# Designing a minibinder against the Photobacterium chaperone SycD

The target is SycD, the type III secretion chaperone protein for YopD, from Photobacterium.

Target sequence: MTTAAVDASLMQEIDKYLSGGGTIGELYELSPETLETFYQVGYGLYQGGSYAEAEKVFRFLCLFDHYGLRHFIALGSCLQMQKQYQPAIESFSYAGVLDCTDPRPPFHAAECYLALGQREKAKSGFYAASQLSEKHSQFDELCSRAANLHRQLDASTQETMNESSQSA

Starting binder: MKKRDDDSDDLVKKLKVIFKDGFDDIAEAAKALKAPDDDSDDGDEGNEALKKLVLAYIDRFFEGVGDEQFDKLQALIFRSIMR

In silico complex, binder last:
Amino acid sequence: MTTAAVDASLMQEIDKYLSGGGTIGELYELSPETLETFYQVGYGLYQGGSYAEAEKVFRFLCLFDHYGLRHFIALGSCLQMQKQYQPAIESFSYAGVLDCTDPRPPFHAAECYLALGQREKAKSGFYAASQLSEKHSQFDELCSRAANLHRQLDASTQETMNESSQSA
Amino acid sequence: MKKRDDDSDDLVKKLKVIFKDGFDDIAEAAKALKAPDDDSDDGDEGNEALKKLVLAYIDRFFEGVGDEQFDKLQALIFRSIMR
């Protein structure tokens, strides 16, 4: 049996296991306490500006504890700080699937879209973030920023359309 | 919580083909973290040692797994999330 053939069979077995709702961390009997400790180490590295090292920690957590919303947000933030915007957007997108009511994934994805020059996607993300955050006082600052950025982008789009119409 | 049945044990054995030394390093790190020093007076020095231990095990894990296998595992994980 070749290595490639073994990998394909193993990947099918992993896929079957995951479809039952299990995680690799549970399979390896990693305790919630151990996972929390890894998260705190990653968070400390991020706070200290060691984004590449923090990224490794959060990639591990995303792999082993893939229902942990905070791991995907943290991974996305590490990639964003390293200006790796497309991979960051992917990580924030998975976080948004895990909790579609959390305003952080669409807000940070919108920041990445703006950095990539994709203004319409950024505008949509800031709008979504402002709507998701307006009922939660813990997100007041994020809500204010998202609403302002959406308004700025929306006004810029309308001004461009108006100028084109006037010049015609 | 009962940890594993026979099918899960077989899967773990097969996963060792991928994770190799990184798997053993993670299990050892988990034991070290689970039995921390109850005396918190060693806090700052212990925290730096803990960071180095975690990073060393995670670095070994990614070196052992390799990019191709990691990408395959990540794709499976992302598909599970999309379910």

All structures and mutation effects here were computed, and none was measured experimentally.

## Contacts on helices 4 and 3

The binder mutation I77K was predicted to be deleterious, so the starting design remained the incumbent, the best design so far. In helix 4, I77 had rested against target L18, L63 and H66. Lysine kept L63 and H66 and reached C62 and Y94, hydrogen bonding to the latter through backbone, but lost L18. A charge probably suits this largely nonpolar pocket poorly.

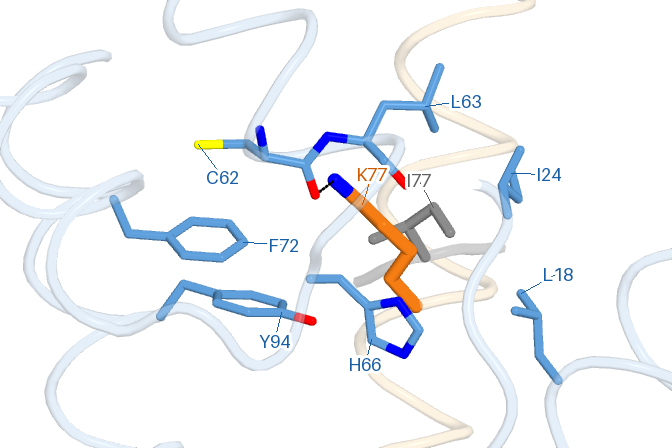
I77K among target L18, C62, L63, H66 and Y94, with the old side chain gray, the new one orange and target residues blue. These views use one predicted model apiece and draw its polar contacts as dashes; the description keeps to bonds found in a majority of the models.

F78M, next along the helix, was predicted to be neutral. Methionine met target F72 and Y94 just as phenylalanine had, suggesting that this contact does not require a ring.

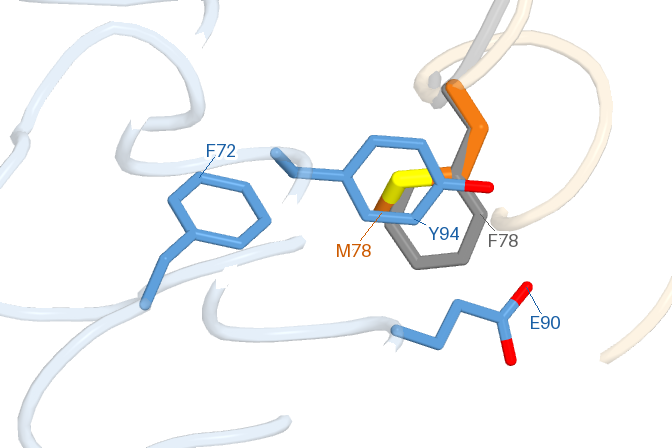
F78M beside target F72, E90 and Y94.

The helix 3 mutant K51N ranked about level with the incumbent. Asparagine retained lysine's contact with target V41 and added L45, so the positive charge appeared dispensable.

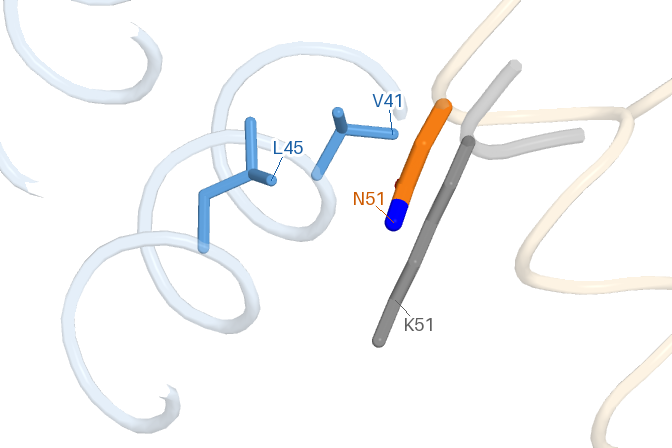
K51N with target V41 and L45.

F78W was predicted to be tolerated. The larger ring stayed against target Y94 but gave up F72. Position 78 thus accommodated varied hydrophobic shapes, with neither replacement improving on phenylalanine.

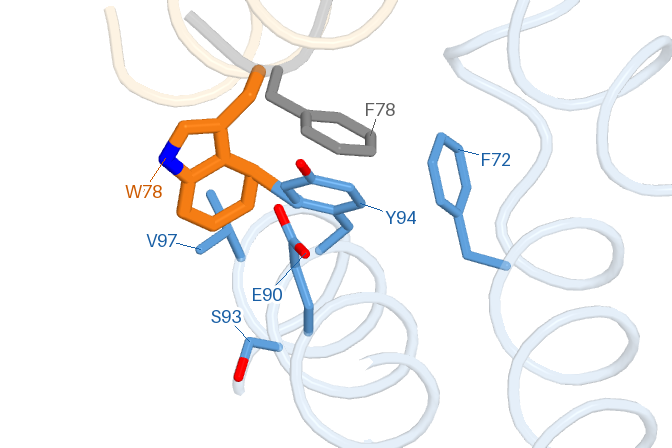
F78W near target F72, Y94 and V97.

## The N-terminal loop through helix 3

R4N left predicted affinity essentially unchanged. In the binder's N-terminal loop, arginine had formed a salt bridge with target E29 and a hydrogen bond to the backbone of target L27. Asparagine made no lasting contact. Such links from a loop may be worth little when water competes for them.

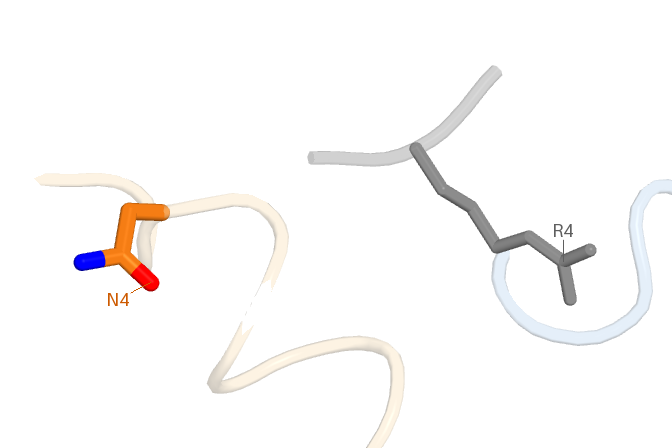
R4N, with the old binder overlaid on the new pose and no target residue close enough to draw.

In helix 2, F23A had a neutral predicted effect. Removing the ring ended its contact with target Y28, and binder V12 lost Y28 too. Neither contact seemed essential.

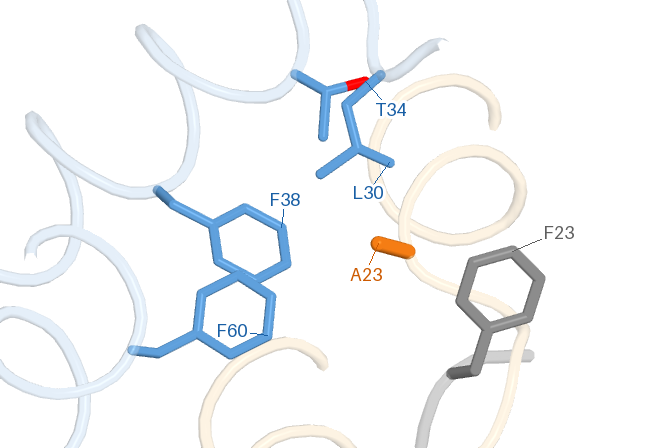
F23A near target L30, T34, F38 and F60, with the old binder overlaid on the new pose.

L15D, in helix 1, was also predicted to be tolerated. Leucine had lain against target I14 and Y28, whereas aspartate had no stable partner. The binder shifted, and its F23 gained target L30, F38 and F60, which may have offset the loss.

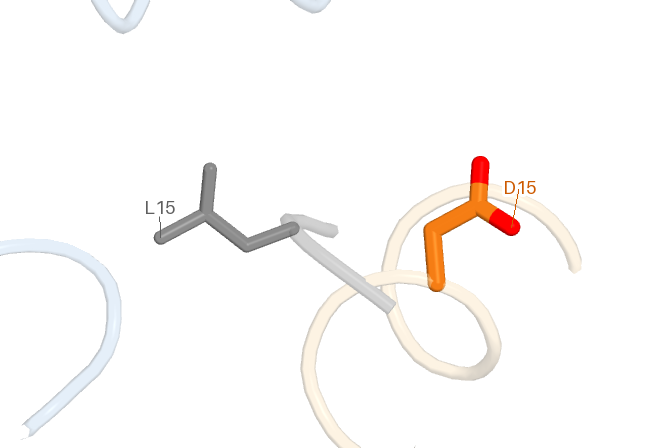
L15D, with the old binder superimposed on the new pose and no target residue within drawing range.

The F19K mutant ranked alongside the incumbent. This helix 1 phenylalanine had contacted target Y28 and F64, while lysine only grazed Y28. Binder F23 again picked up target L30 and F38, possibly compensating.

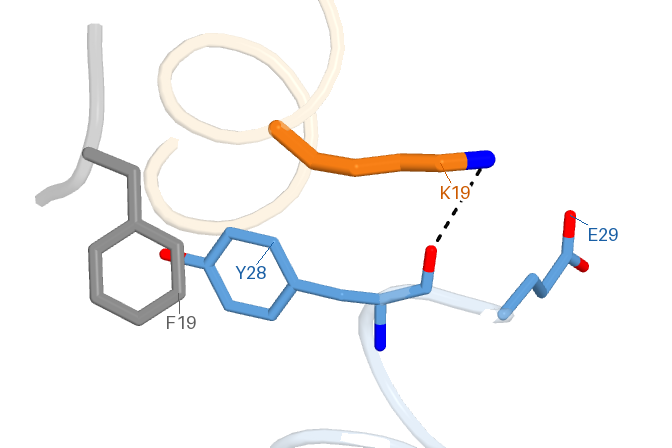
F19K near target Y28 and E29, with the old binder overlaid on the new pose.

L55V made no appreciable difference to predicted affinity. From helix 3, the shorter valine hardly reached target L45 and E53, both of which leucine had contacted, so close packing there appeared optional. The starting design remained the incumbent.

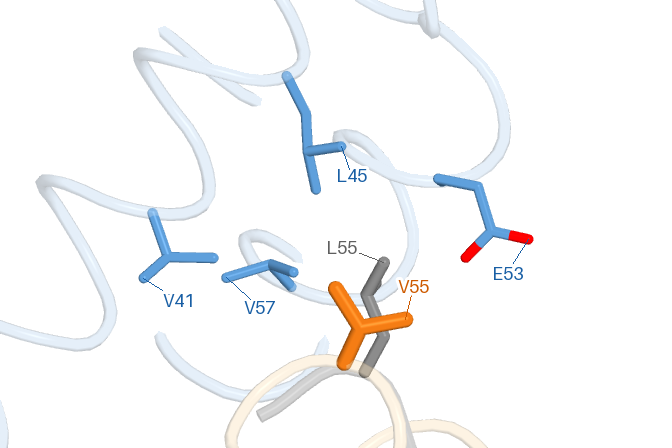
L55V with target V41, L45, E53 and V57.

## The target's N-terminal helix and the F38 surface

Predicted affinity decreased with L76R. The helix 4 leucine had covered target M11, I14 and D15. Arginine formed a salt bridge with D15 and kept M11, but lost I14. The ion pair apparently could not make up for the lost hydrophobic packing.

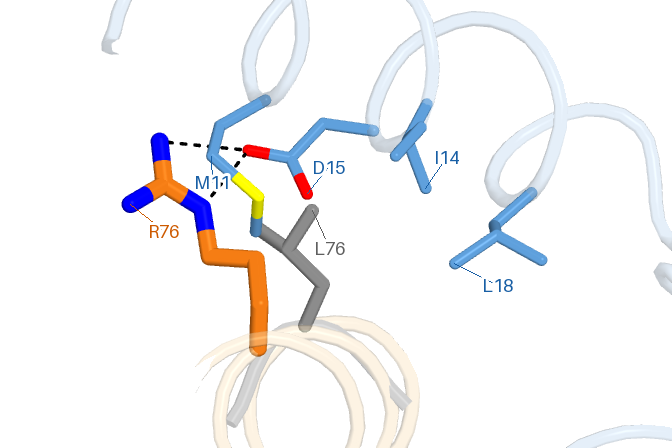
L76R against target M11, I14, D15 and L18.

I26Y had a large positive predicted effect and became the incumbent. In helix 2, isoleucine had touched target L30 and F60, while tyrosine lay against T34 and F38. Its broad ring plausibly fits the aromatic F38 surface better. Other contacts changed too and may have contributed: binder F23 moved from target Y28 to L30, and binder Q69 gained a hydrogen bond to the backbone of target V6.

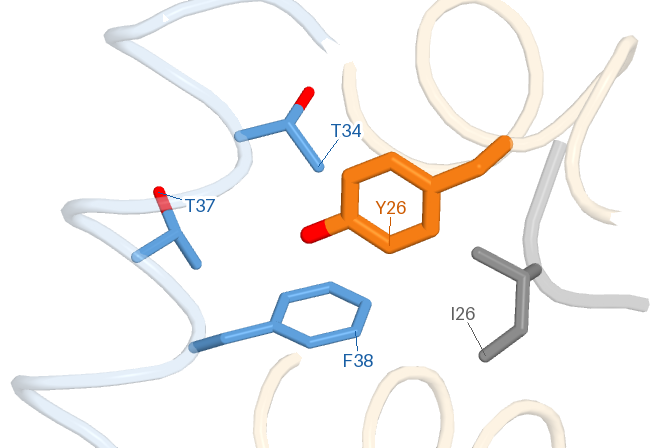
I26Y beside target T34, T37 and F38, with the old binder overlaid on the new pose.

## Helices 4, 1 and 2 around the target's nonpolar surfaces

L73G, made on the I26Y incumbent, was predicted to be severely damaging. This helix 4 leucine had touched target M11 at the start but now sat against V6 and L63. With glycine, the binder could not be placed reliably. Losing the side chain probably removed important packing, and glycine may also have destabilized the helix.

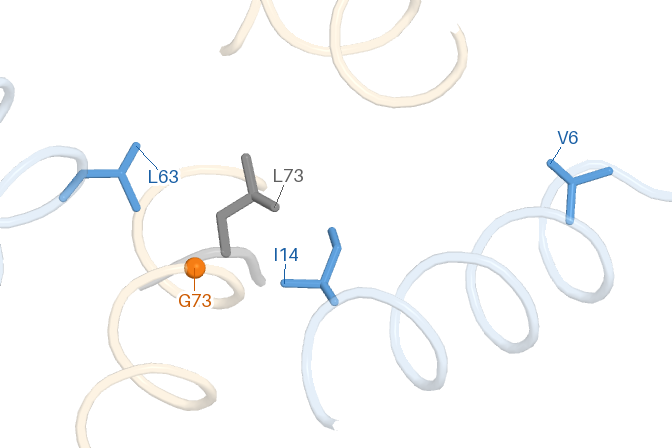
L73G with target V6, I14 and L63.

V17A was predicted to be neutral. Neither side chain at this helix 1 position held a persistent contact with the target, consistent with a minor role at the interface.

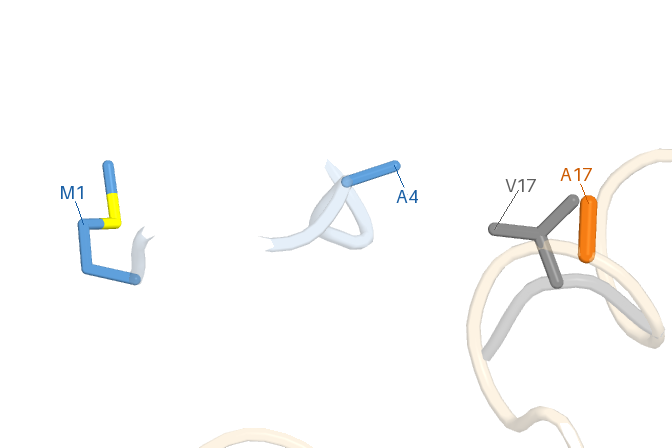
V17A near target M1 and A4.

The helix 1 mutant V12M ranked lower than the incumbent. Both valine and methionine touched target L27, so the local contact does not explain the result. Farther away, binder I18 lost target A4 and binder Q69 lost its hydrogen bond to target V6.

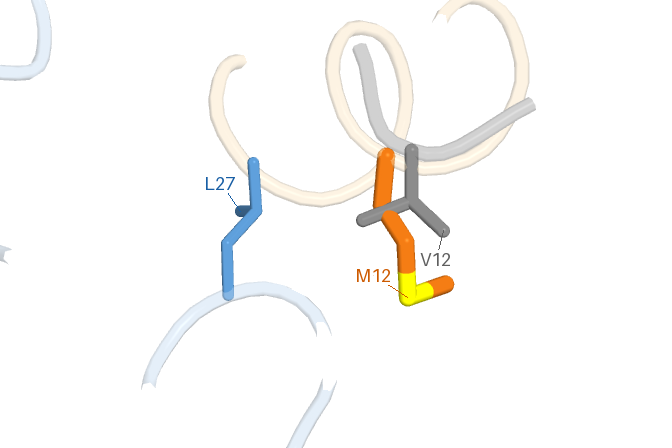
V12M next to target L27.

The predicted effect of Y26T was negative. Threonine kept no regular contact where tyrosine had covered target T34 and F38, and the binder's links to target A4 and V6 were also lost. Together with the original isoleucine, this suggested that position 26 benefits from a ring's reach and breadth.

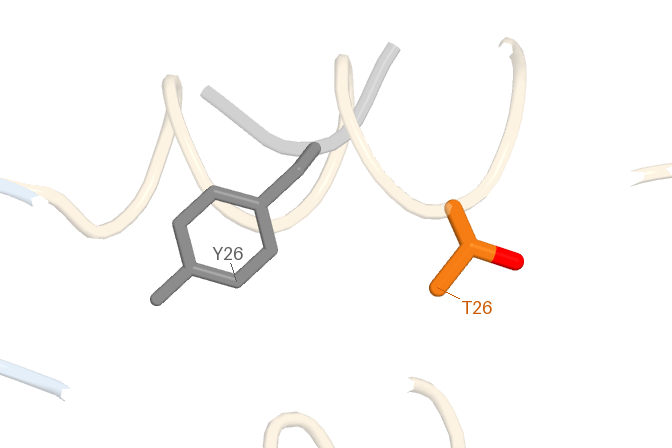
Y26T, with the old binder aligned to the new pose and no target residue near enough to show.

Predicted affinity fell with L73N. Asparagine retained target V6 but lost L63. Although close to leucine in size, its polar amide is probably a poor partner for these aliphatic side chains.

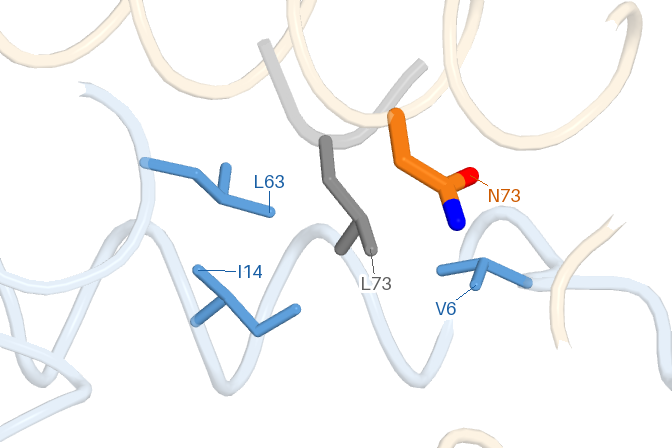
L73N with target V6, I14 and L63.

L73R ranked far below the incumbent. Arginine held neither target V6 nor L63, and binder F19 lost target Y28 and F64. Glycine, asparagine and arginine together pointed to a need for a nonpolar side chain at position 73.

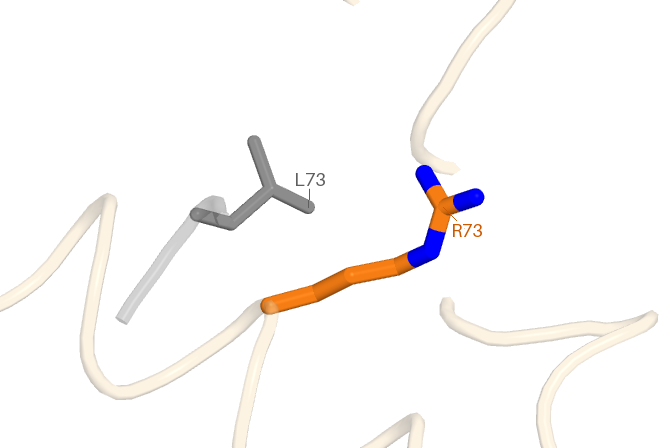
L73R, with the old binder overlaid on the new pose and no target residue close enough to draw.

I77V was predicted to be beneficial and became the incumbent. Valine preserved isoleucine's contacts with target L18, L63 and H66. Nearby, binder F78 gained target C62 and binder S80 formed a hydrogen bond to target H66, although binder L73 lost target L63. The smaller side chain may let helix 4 settle closer while keeping the pocket nonpolar, which lysine could not do.

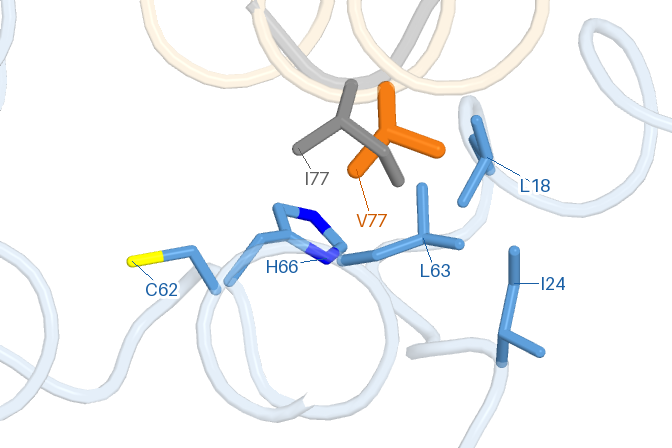
I77V among target L18, I24, C62, L63 and H66.

## The resulting interface

The best design carried I26Y and I77V. It ranked far higher than the start, and its interface was predicted with confidence.

Final binder: MKKRDDDSDDLVKKLKVIFKDGFDDYAEAAKALKAPDDDSDDGDEGNEALKKLVLAYIDRFFEGVGDEQFDKLQALVFRSIMR

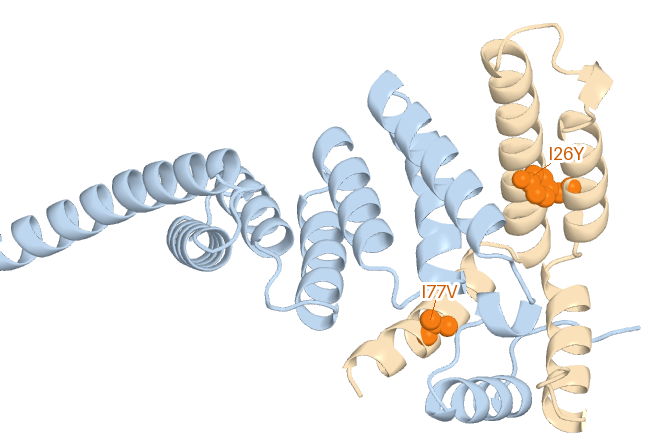
The whole final complex, with the target pale blue, the binder pale orange and side chains that differ from the start as orange spheres.

The predictions favor a binder that meets SycD mainly through well-fitted hydrophobic side chains. On helix 4, they favor leucine at 73 near target V6, leucine at 76 over target M11 and I14, and a compact valine at 77 against target L18, L63 and H66. On helix 2, they favor tyrosine at 26 against target F38, and on helix 1, valine over methionine at 12.

The model also placed binder V54, I58, F61 and F62 on the target surface around F38, V41, F60 and F64, and binder I81 and M82 against target Y94 and V97. These positions were never mutated, so their importance is inferred from contacts alone. Binder positions 4, 15, 17, 19, 23, 51, 55 and 78 tolerated the single mutations tried, though all except 17 were tested only before I26Y.

The predictions argue against glycine or a polar side chain at 73, threonine at 26, and a positive charge at 76 or 77, even where it comes with a new salt bridge or hydrogen bond.